# Side-chain chemistry at a nanobody interface with a helical protein surface

A helical surface rich in glutamate and aspartate poses a difficult chemical problem. Its charged groups are well solvated, and a binder must repay the cost of displacing their water while also fitting the basic and aliphatic side chains scattered among them. The target here, a cytoplasmic protein or possibly one domain of it, presents such a surface to a nanobody (VHH).

Target sequence: MKIWYQHGSEHSANLVMIGHFENAADAMKAKEIIEALTEQVSEDQSKGTLTLGSPTDRYGDEMLDLLVRLNISIGPQEVEQFAYEFSVKVDGNDLVLTTEELDISAFLKVMYLNGARVEVYSAHDYPDTLHGRGR

Starting nanobody sequence: QVQLVESGGGLVQPGGSLRLSCAASGFTSKYGFVNWVRQPPGKGLEWVSDILLSGTLRDYVDSVEGRFTIIRDNDKKMVYLQMTSLKTEDTAVYYCAKDVSLVSGIKLDHEGQGTQVTVSS

Structure prediction before any mutation:
Amino acid sequence: MKIWYQHGSEHSANLVMIGHFENAADAMKAKEIIEALTEQVSEDQSKGTLTLGSPTDRYGDEMLDLLVRLNISIGPQEVEQFAYEFSVKVDGNDLVLTTEELDISAFLKVMYLNGARVEVYSAHDYPDTLHGRGR
Amino acid sequence: QVQLVESGGGLVQPGGSLRLSCAASGFTSKYGFVNWVRQPPGKGLEWVSDILLSGTLRDYVDSVEGRFTIIRDNDKKMVYLQMTSLKTEDTAVYYCAKDVSLVSGIKLDHEGQGTQVTVSS
Repeated sequence: MKIWYQHGSEHSANLVMIGHFENAADAMKAKEIIEALTEQVSEDQSKGTLTLGSPTDRYGDEMLDLLVRLNISIGPQEVEQFAYEFSVKVDGNDLVLTTEELDISAFLKVMYLNGARVEVYSAHDYPDTLHGRGR
Repeated sequence: QVQLVESGGGLVQPGGSLRLSCAASGFTSKYGFVNWVRQPPGKGLEWVSDILLSGTLRDYVDSVEGRFTIIRDNDKKMVYLQMTSLKTEDTAVYYCAKDVSLVSGIKLDHEGQGTQVTVSS
């Protein structure tokens, strides 16, 4: 399946990411990491230490401490990916993440570094009624 | 605002066990880690263990891994440190703290009097 993205701001990328983990505990761990990062981003936005779309090469102190504790290498410009709208669910050994954004490198890093094999689909090629595609 | 109160320390012989308790008052159930930190006699603060309150993520310093277990009880708003196979080098004042930075160095930003653990034959 090929993802077509061109032009920018019309949210043409509707992605479903499936992280296949060896066990449900690892899938839940990855979901918890994503949730912790999302909450830290939300807090940083409300404090004004993170501004979406602004170039930066620095972390806030709290985000840097969180990344060190989680042992996750996400760049300062990647952390804002958690500020955009997405859905994350665990189904058995799988973590299913949906987003309208093309910038998905932070999610890939979390899933991959926690042992997932990751598949990426366009959302309109992943309907709920088709079993072999989305699990 | 958030107050963390430690208890459960005491005098034990090497090989003994203790369970330290950390009672959190004013805790809003926001995300973040609760940490155990210790200060051995005449030394600086050492990080011991942490647990993420929203999940099951926990970690330990190498010297206590396999001997100490950090436990949370969200219903009682308690965090525990179950210590087994205690050694004389575990002698310290133990603190629980929410806002510990591993990057900026260990500073106790929230008070607690700490609880003394003494391992002595």

All structures and binding outcomes described here are computed, and none has been measured experimentally. Residues are numbered sequentially along each chain, without an antibody numbering scheme. Each mutant is made from, and compared with, the best design so far, called the baseline.

## The binder residues around target R69

The first mutant carries the binder swap D50->S and scores below the baseline. The original aspartate forms a salt bridge with target R69, whereas the serine mutant cannot be placed reliably on the target. Serine is shorter and neutral, so loss of the charge pairing is the likely cause.

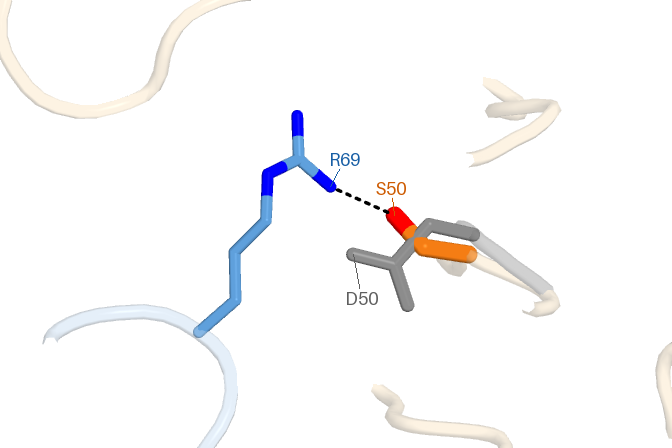
Binder swap D50->S beside target R69, with the old side chain in gray, the new one in orange and the target residue in blue. Only one of the repeated predictions is pictured each time, with dashes for its possible hydrogen bonds; the text counts only contacts that most of the models share.

With N35->S/D50->E, predicted affinity decreases. In the baseline, binder N35 hydrogen bonds to the same target arginine that D50 engages, and the mutant yields no dependable model of the complex. Glutamate keeps the charge but adds a methylene, while serine shortens the hydrogen-bonding partner. Either could disturb the geometry around R69.

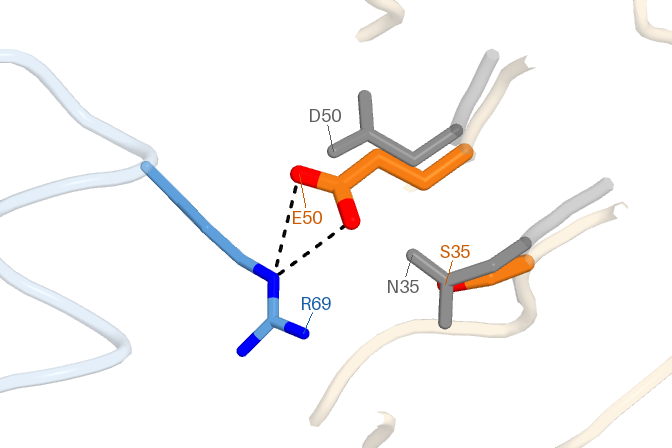
Binder swaps N35->S/D50->E, shown with target R69.

The mutant F33->E/V103->H also scores below the baseline. Binder F33 normally rests against target L66 and R69, and binder V103 against target L64, D65 and V68. The new contacts are uncertain. Both swaps bring polar groups to partly aliphatic surfaces, which plausibly costs hydrophobic packing, although their effects cannot be separated.

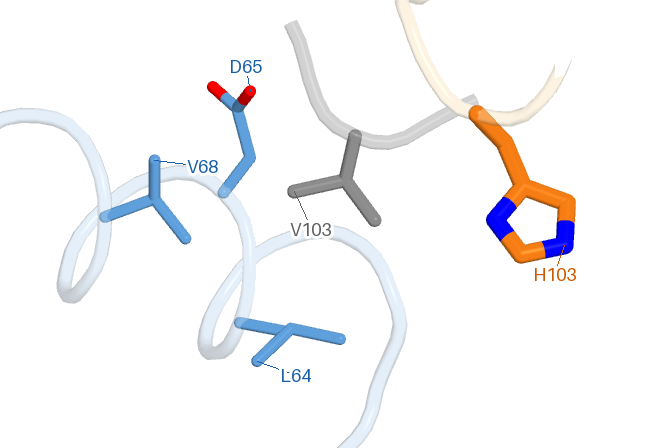
Binder swap V103->H, laid onto the baseline pose near target L64, D65 and V68.

Combining D50->E/G55->N decreases predicted affinity. Beforehand, binder D50 pairs with target R69 and binder G55 only grazes target E32; afterwards, no binding mode is well defined. Glutamate at position 50 is now common to two lower-scoring mutants, suggesting that length matters as well as charge, but each time it has a companion swap that could be responsible.

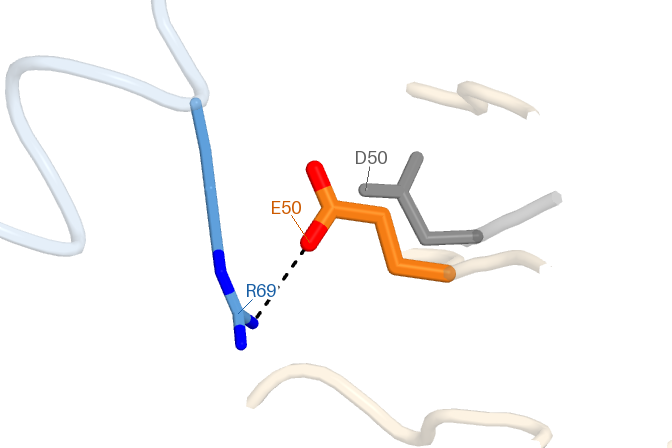
Binder swap D50->E next to target R69.

On its own, F33->L scores below the baseline. Where the phenylalanine contacts target L66 and R69, the leucine has no trustworthy placement. Because leucine is also nonpolar, hydrophobicity alone seems insufficient. A broad, flat ring may be better suited to lying along an arginine. The starting design remains the baseline.

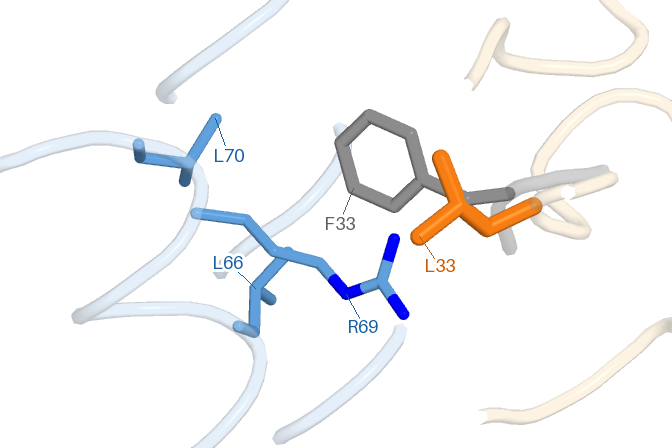
Binder swap F33->L, superimposed on the baseline pose with target L66, R69 and L70.

## The acidic helix from target E32 to E43 and its neighbors

The swap Y31->K increases predicted affinity. Binder Y31 lies against target E39, and the lysine preserves that contact while reaching target E43 to form a salt bridge. A flexible chain ending in a positive charge is a natural match for glutamates a helical turn apart, which probably explains the gain. Elsewhere, binder L57 acquires packing and a backbone hydrogen bond with target E32. K31 is carried forward.

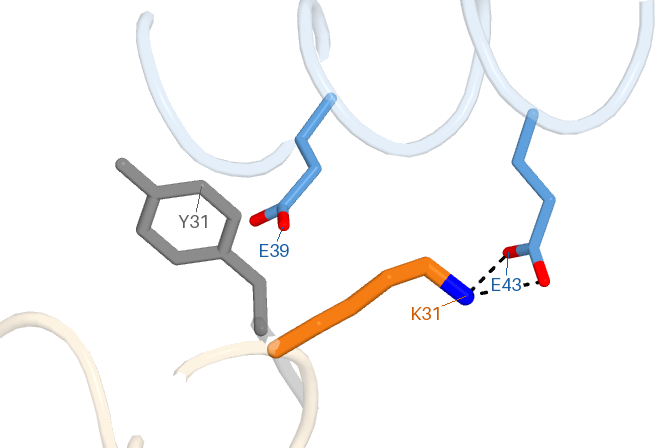
Binder swap Y31->K with target E39 and E43.

Against this new baseline, F33->S/L52->F produces a large decrease in predicted affinity, and the complex is no longer modelled with confidence. Serine removes the ring that covers target L66 and R69, while phenylalanine adds bulk where binder L52 only brushes target A36. Losing the ring fits the earlier leucine result, but crowding at position 52 may contribute too.

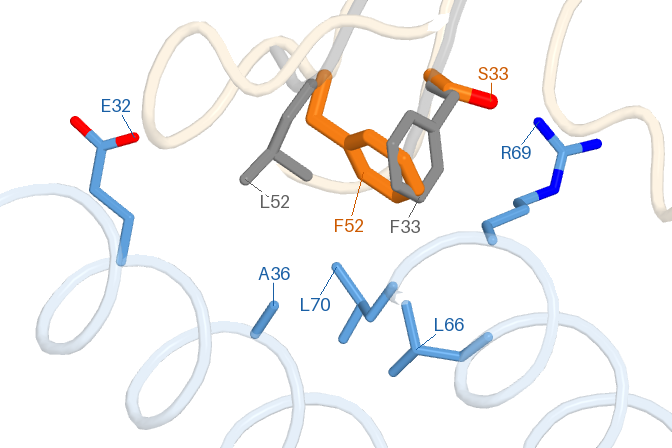
Binder swaps F33->S/L52->F, laid onto the baseline pose among target E32, A36, L66, R69 and L70.

The pair N35->Y/T56->Y scores far below the baseline. It replaces binder N35, a hydrogen-bond partner of target R69, and binder T56, which holds target E32 through backbone and side-chain hydrogen bonds. Neither tyrosine can be located reliably. Large rings may not fit where these compact residues sit, though the penalty could come from either position.

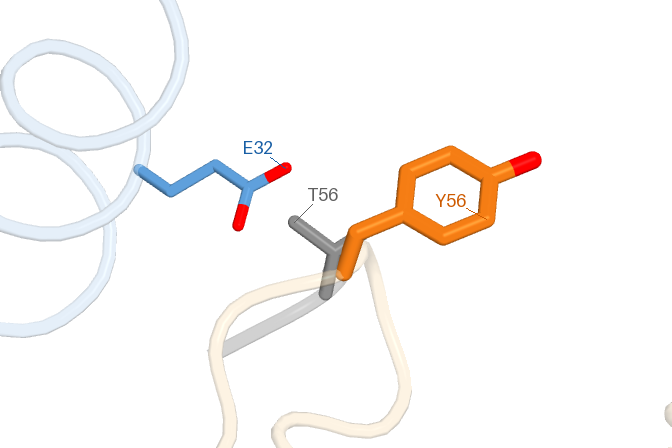
Binder swap T56->Y beside target E32.

## The flanks at target K29 and D65

Predicted affinity increases with L57->I/S101->N. Binder L57 contacts target K29, E32 and I33. Isoleucine keeps K29 and I33, gives up the packing and backbone hydrogen bond with E32, and reaches target L70. Binder S101 only skims target D65 and R69, whereas asparagine settles against D65. In addition, binder K31 gains a hydrogen bond to target Q40, and binder V103 loses its contact with D65.

The branching of isoleucine may suit the aliphatic patch, and asparagine may fill space that serine leaves open. Neither swap can be credited alone, and both enter the baseline.

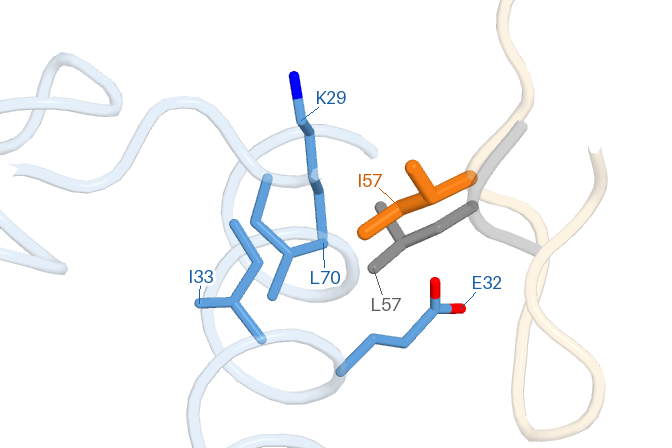
Binder swap L57->I among target K29, E32, I33 and L70.

The single swap V100->G sharply decreases predicted affinity. Binder V100 makes a backbone hydrogen bond to target R69, but glycine retains only marginal contact with D65 and R69. The hydrogen bond from binder K31 to target Q40 also disappears. Glycine has the same backbone bonding groups as valine, so the effect is probably conformational: a beta-branched side chain restricts the loop and may hold it in position for the arginine.

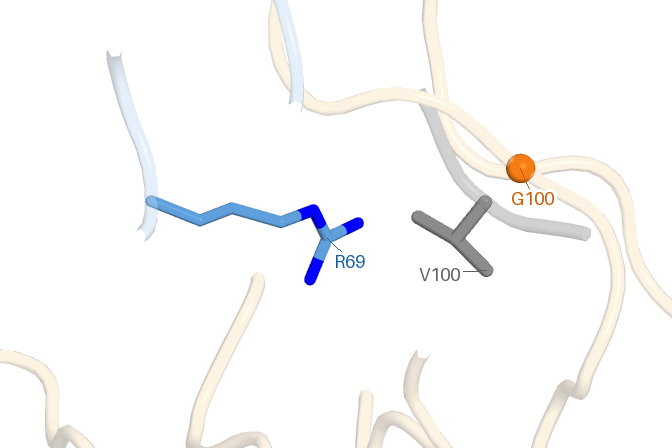
Binder swap V100->G, shown with target R69.

With I57->R, the design scores far below the baseline. The isoleucine nestles among target K29, I33 and L70, and the arginine mutant has no convincing bound arrangement. A long cationic side chain would be costly to bury against aliphatic residues and could be repelled by K29. The acidity of the site as a whole thus appears a poor guide to this particular patch.

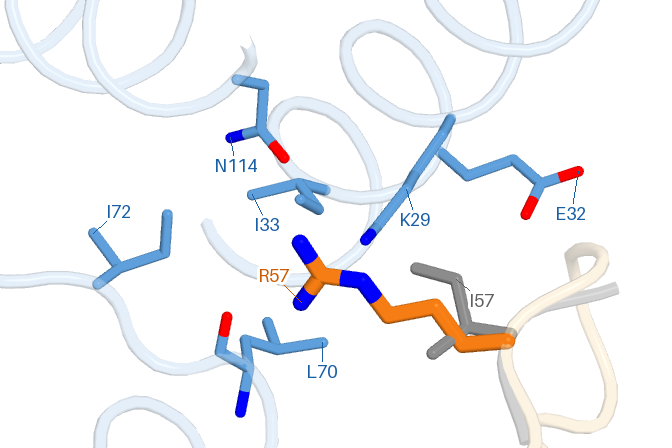
Binder swap I57->R, overlaid on the baseline pose with target K29, E32, I33, L70, I72 and N114.

For L52->G/N101->R, the decrease in predicted affinity is large. Binder residue 101 exchanges packing against target D65 for a salt bridge with target E62. At binder position 52, slight contact with target E32 and A36 dwindles to E32 alone.

The changes spread further. Binder S29 and K30 gain hydrogen bonds to target E39, and K30 meets target E35. Meanwhile, binder K31 loses its packing with target E43, binder F33 its packing with target L66, and binder T56 its backbone hydrogen bond to target E32. This pattern suggests a shift in how the nanobody sits, caused by either swap, that the new salt bridge does not repay.

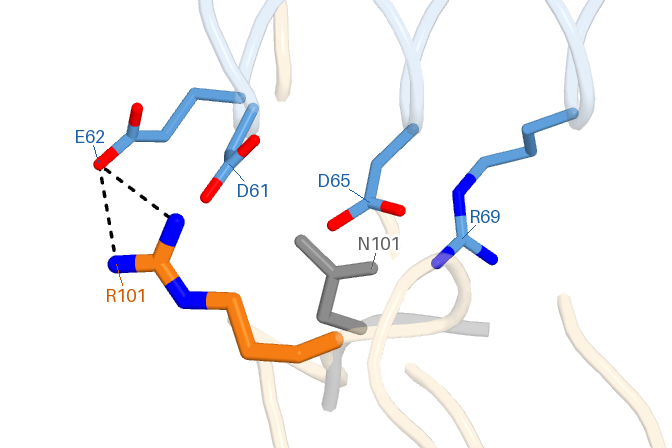
Binder swap N101->R near target D61, E62, D65 and R69.

The mutant I57->F/N101->D scores far below the baseline, and its contacts cannot be assigned with confidence. Phenylalanine may be too bulky for the space that isoleucine occupies between target K29, I33 and L70. Aspartate resembles asparagine in shape but would put a negative charge against target D65. Either explanation, or both, could apply.

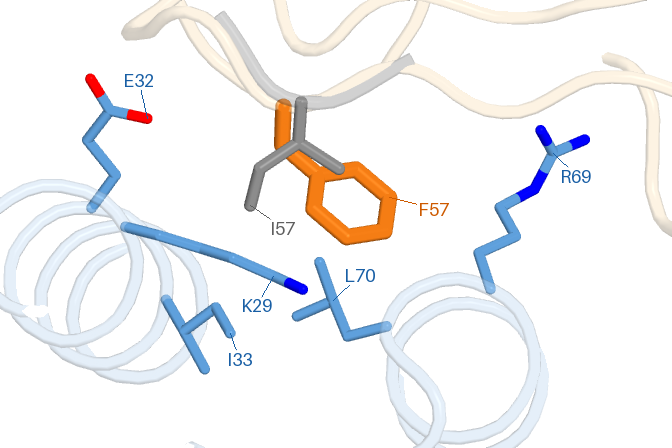
Binder swap I57->F with target K29, E32, I33, R69 and L70.

## The binder segment from position 50 to 56

The swap T56->N leaves predicted affinity essentially unchanged. Asparagine keeps the backbone hydrogen bond to target E32 but lacks the side-chain bond that threonine makes. That bond therefore seems to contribute little, perhaps because water serves the glutamate about equally well. The baseline keeps its threonine.

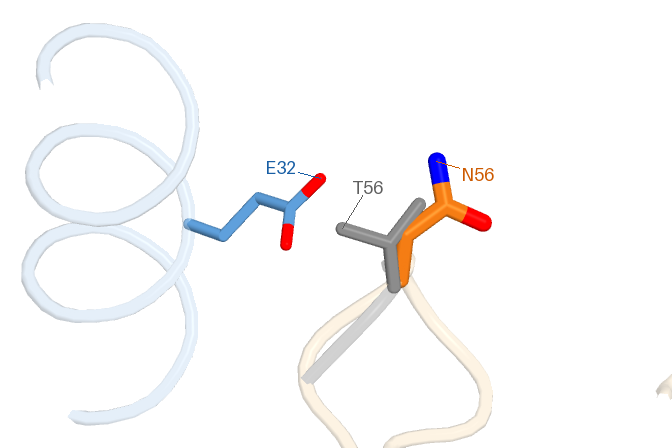
Binder swap T56->N next to target E32.

At the same position, T56->I scores above the baseline. Isoleucine gives up hydrogen bonding to target E32 and leans against target K29 instead. Elsewhere, binder S29 gains a hydrogen bond to target E39 and binder K30 gains packing and a salt bridge with target E35, while binder F33 loses contact with target L66. The benefit may come from nonpolar contact with the methylene chain of K29, from the accompanying adjustments, or from both. I56 joins the baseline.

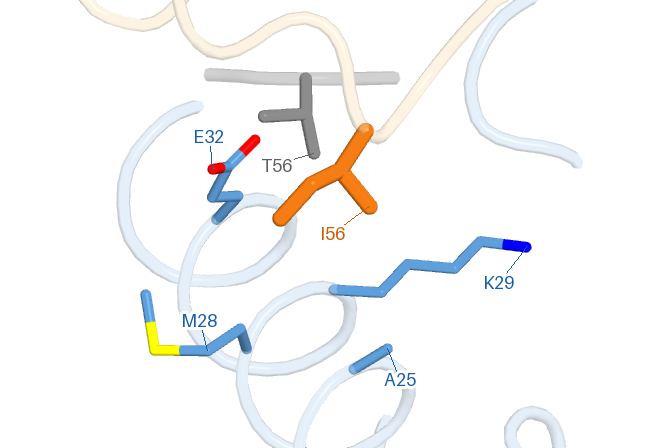
Binder swap T56->I among target A25, M28, K29 and E32.

Introducing D50->Y greatly decreases predicted affinity. The aspartate forms its salt bridge with target R69 in the baseline, but no reliable complex emerges for the tyrosine. Like serine, tyrosine removes the negative charge, and its ring may also crowd the arginine.

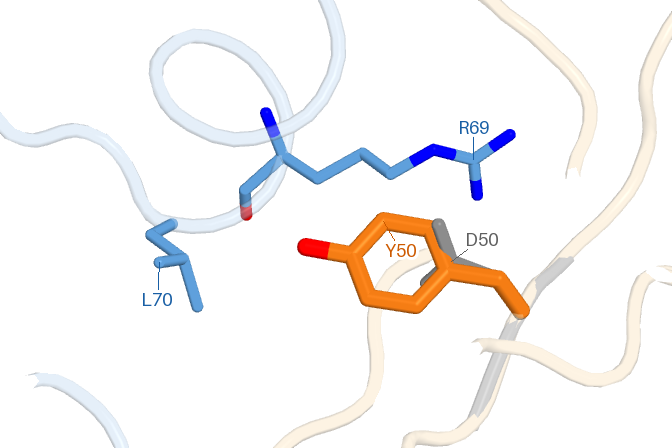
Binder swap D50->Y, placed on the baseline pose with target R69 and L70.

## The interface as a whole

The best design of the series carries Y31->K/T56->I/L57->I/S101->N. It scores far above the starting nanobody, and its interface is predicted with moderate confidence.

Final nanobody sequence: QVQLVESGGGLVQPGGSLRLSCAASGFTSKKGFVNWVRQPPGKGLEWVSDILLSGIIRDYVDSVEGRFTIIRDNDKKMVYLQMTSLKTEDTAVYYCAKDVNLVSGIKLDHEGQGTQVTVSS

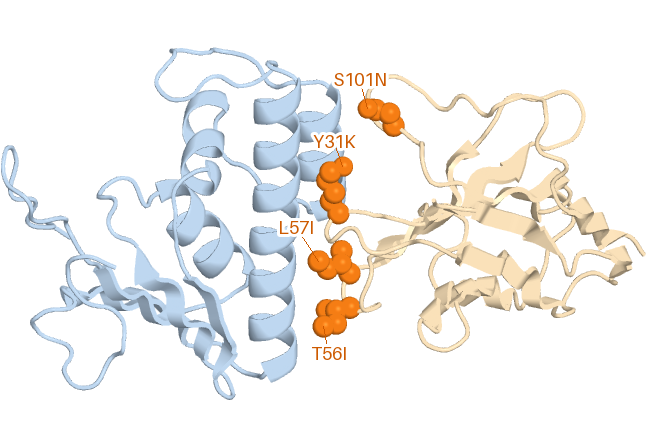
The whole final complex, with the target in pale blue, the binder in pale orange and the side chains that differ from the start as orange spheres.

The predictions favor a binder that surrounds target R69 with complementary groups: a short acidic side chain at binder position 50, an aromatic ring at 33, and valine at 100 to support a backbone hydrogen bond. Binder N35 and L102 also contact the arginine, and binder V103 covers target L64 and V68, although no mutant isolates their contributions.

Around that center, the favored chemistry follows the local surface. Lysine at binder position 31 suits target E39 and E43, with binder S29, K30 and S54 adding modelled polar contacts along the same acidic helix. Isoleucines at binder positions 56 and 57 suit the patch formed by target K29 and L70, and a neutral asparagine at 101 fits beside target D65, with the caveat that I57 and N101 arrive together.

The predictions disfavor removing the charge at binder position 50 or the ring at 33, placing glycine at 100, and putting arginine at 57. Less certainly, because the evidence comes from paired swaps, they also argue against glutamate at 50, resizing 35 or 52, aromatic bulk at 56 or 57, histidine at 103, and a charge of either sign at 101.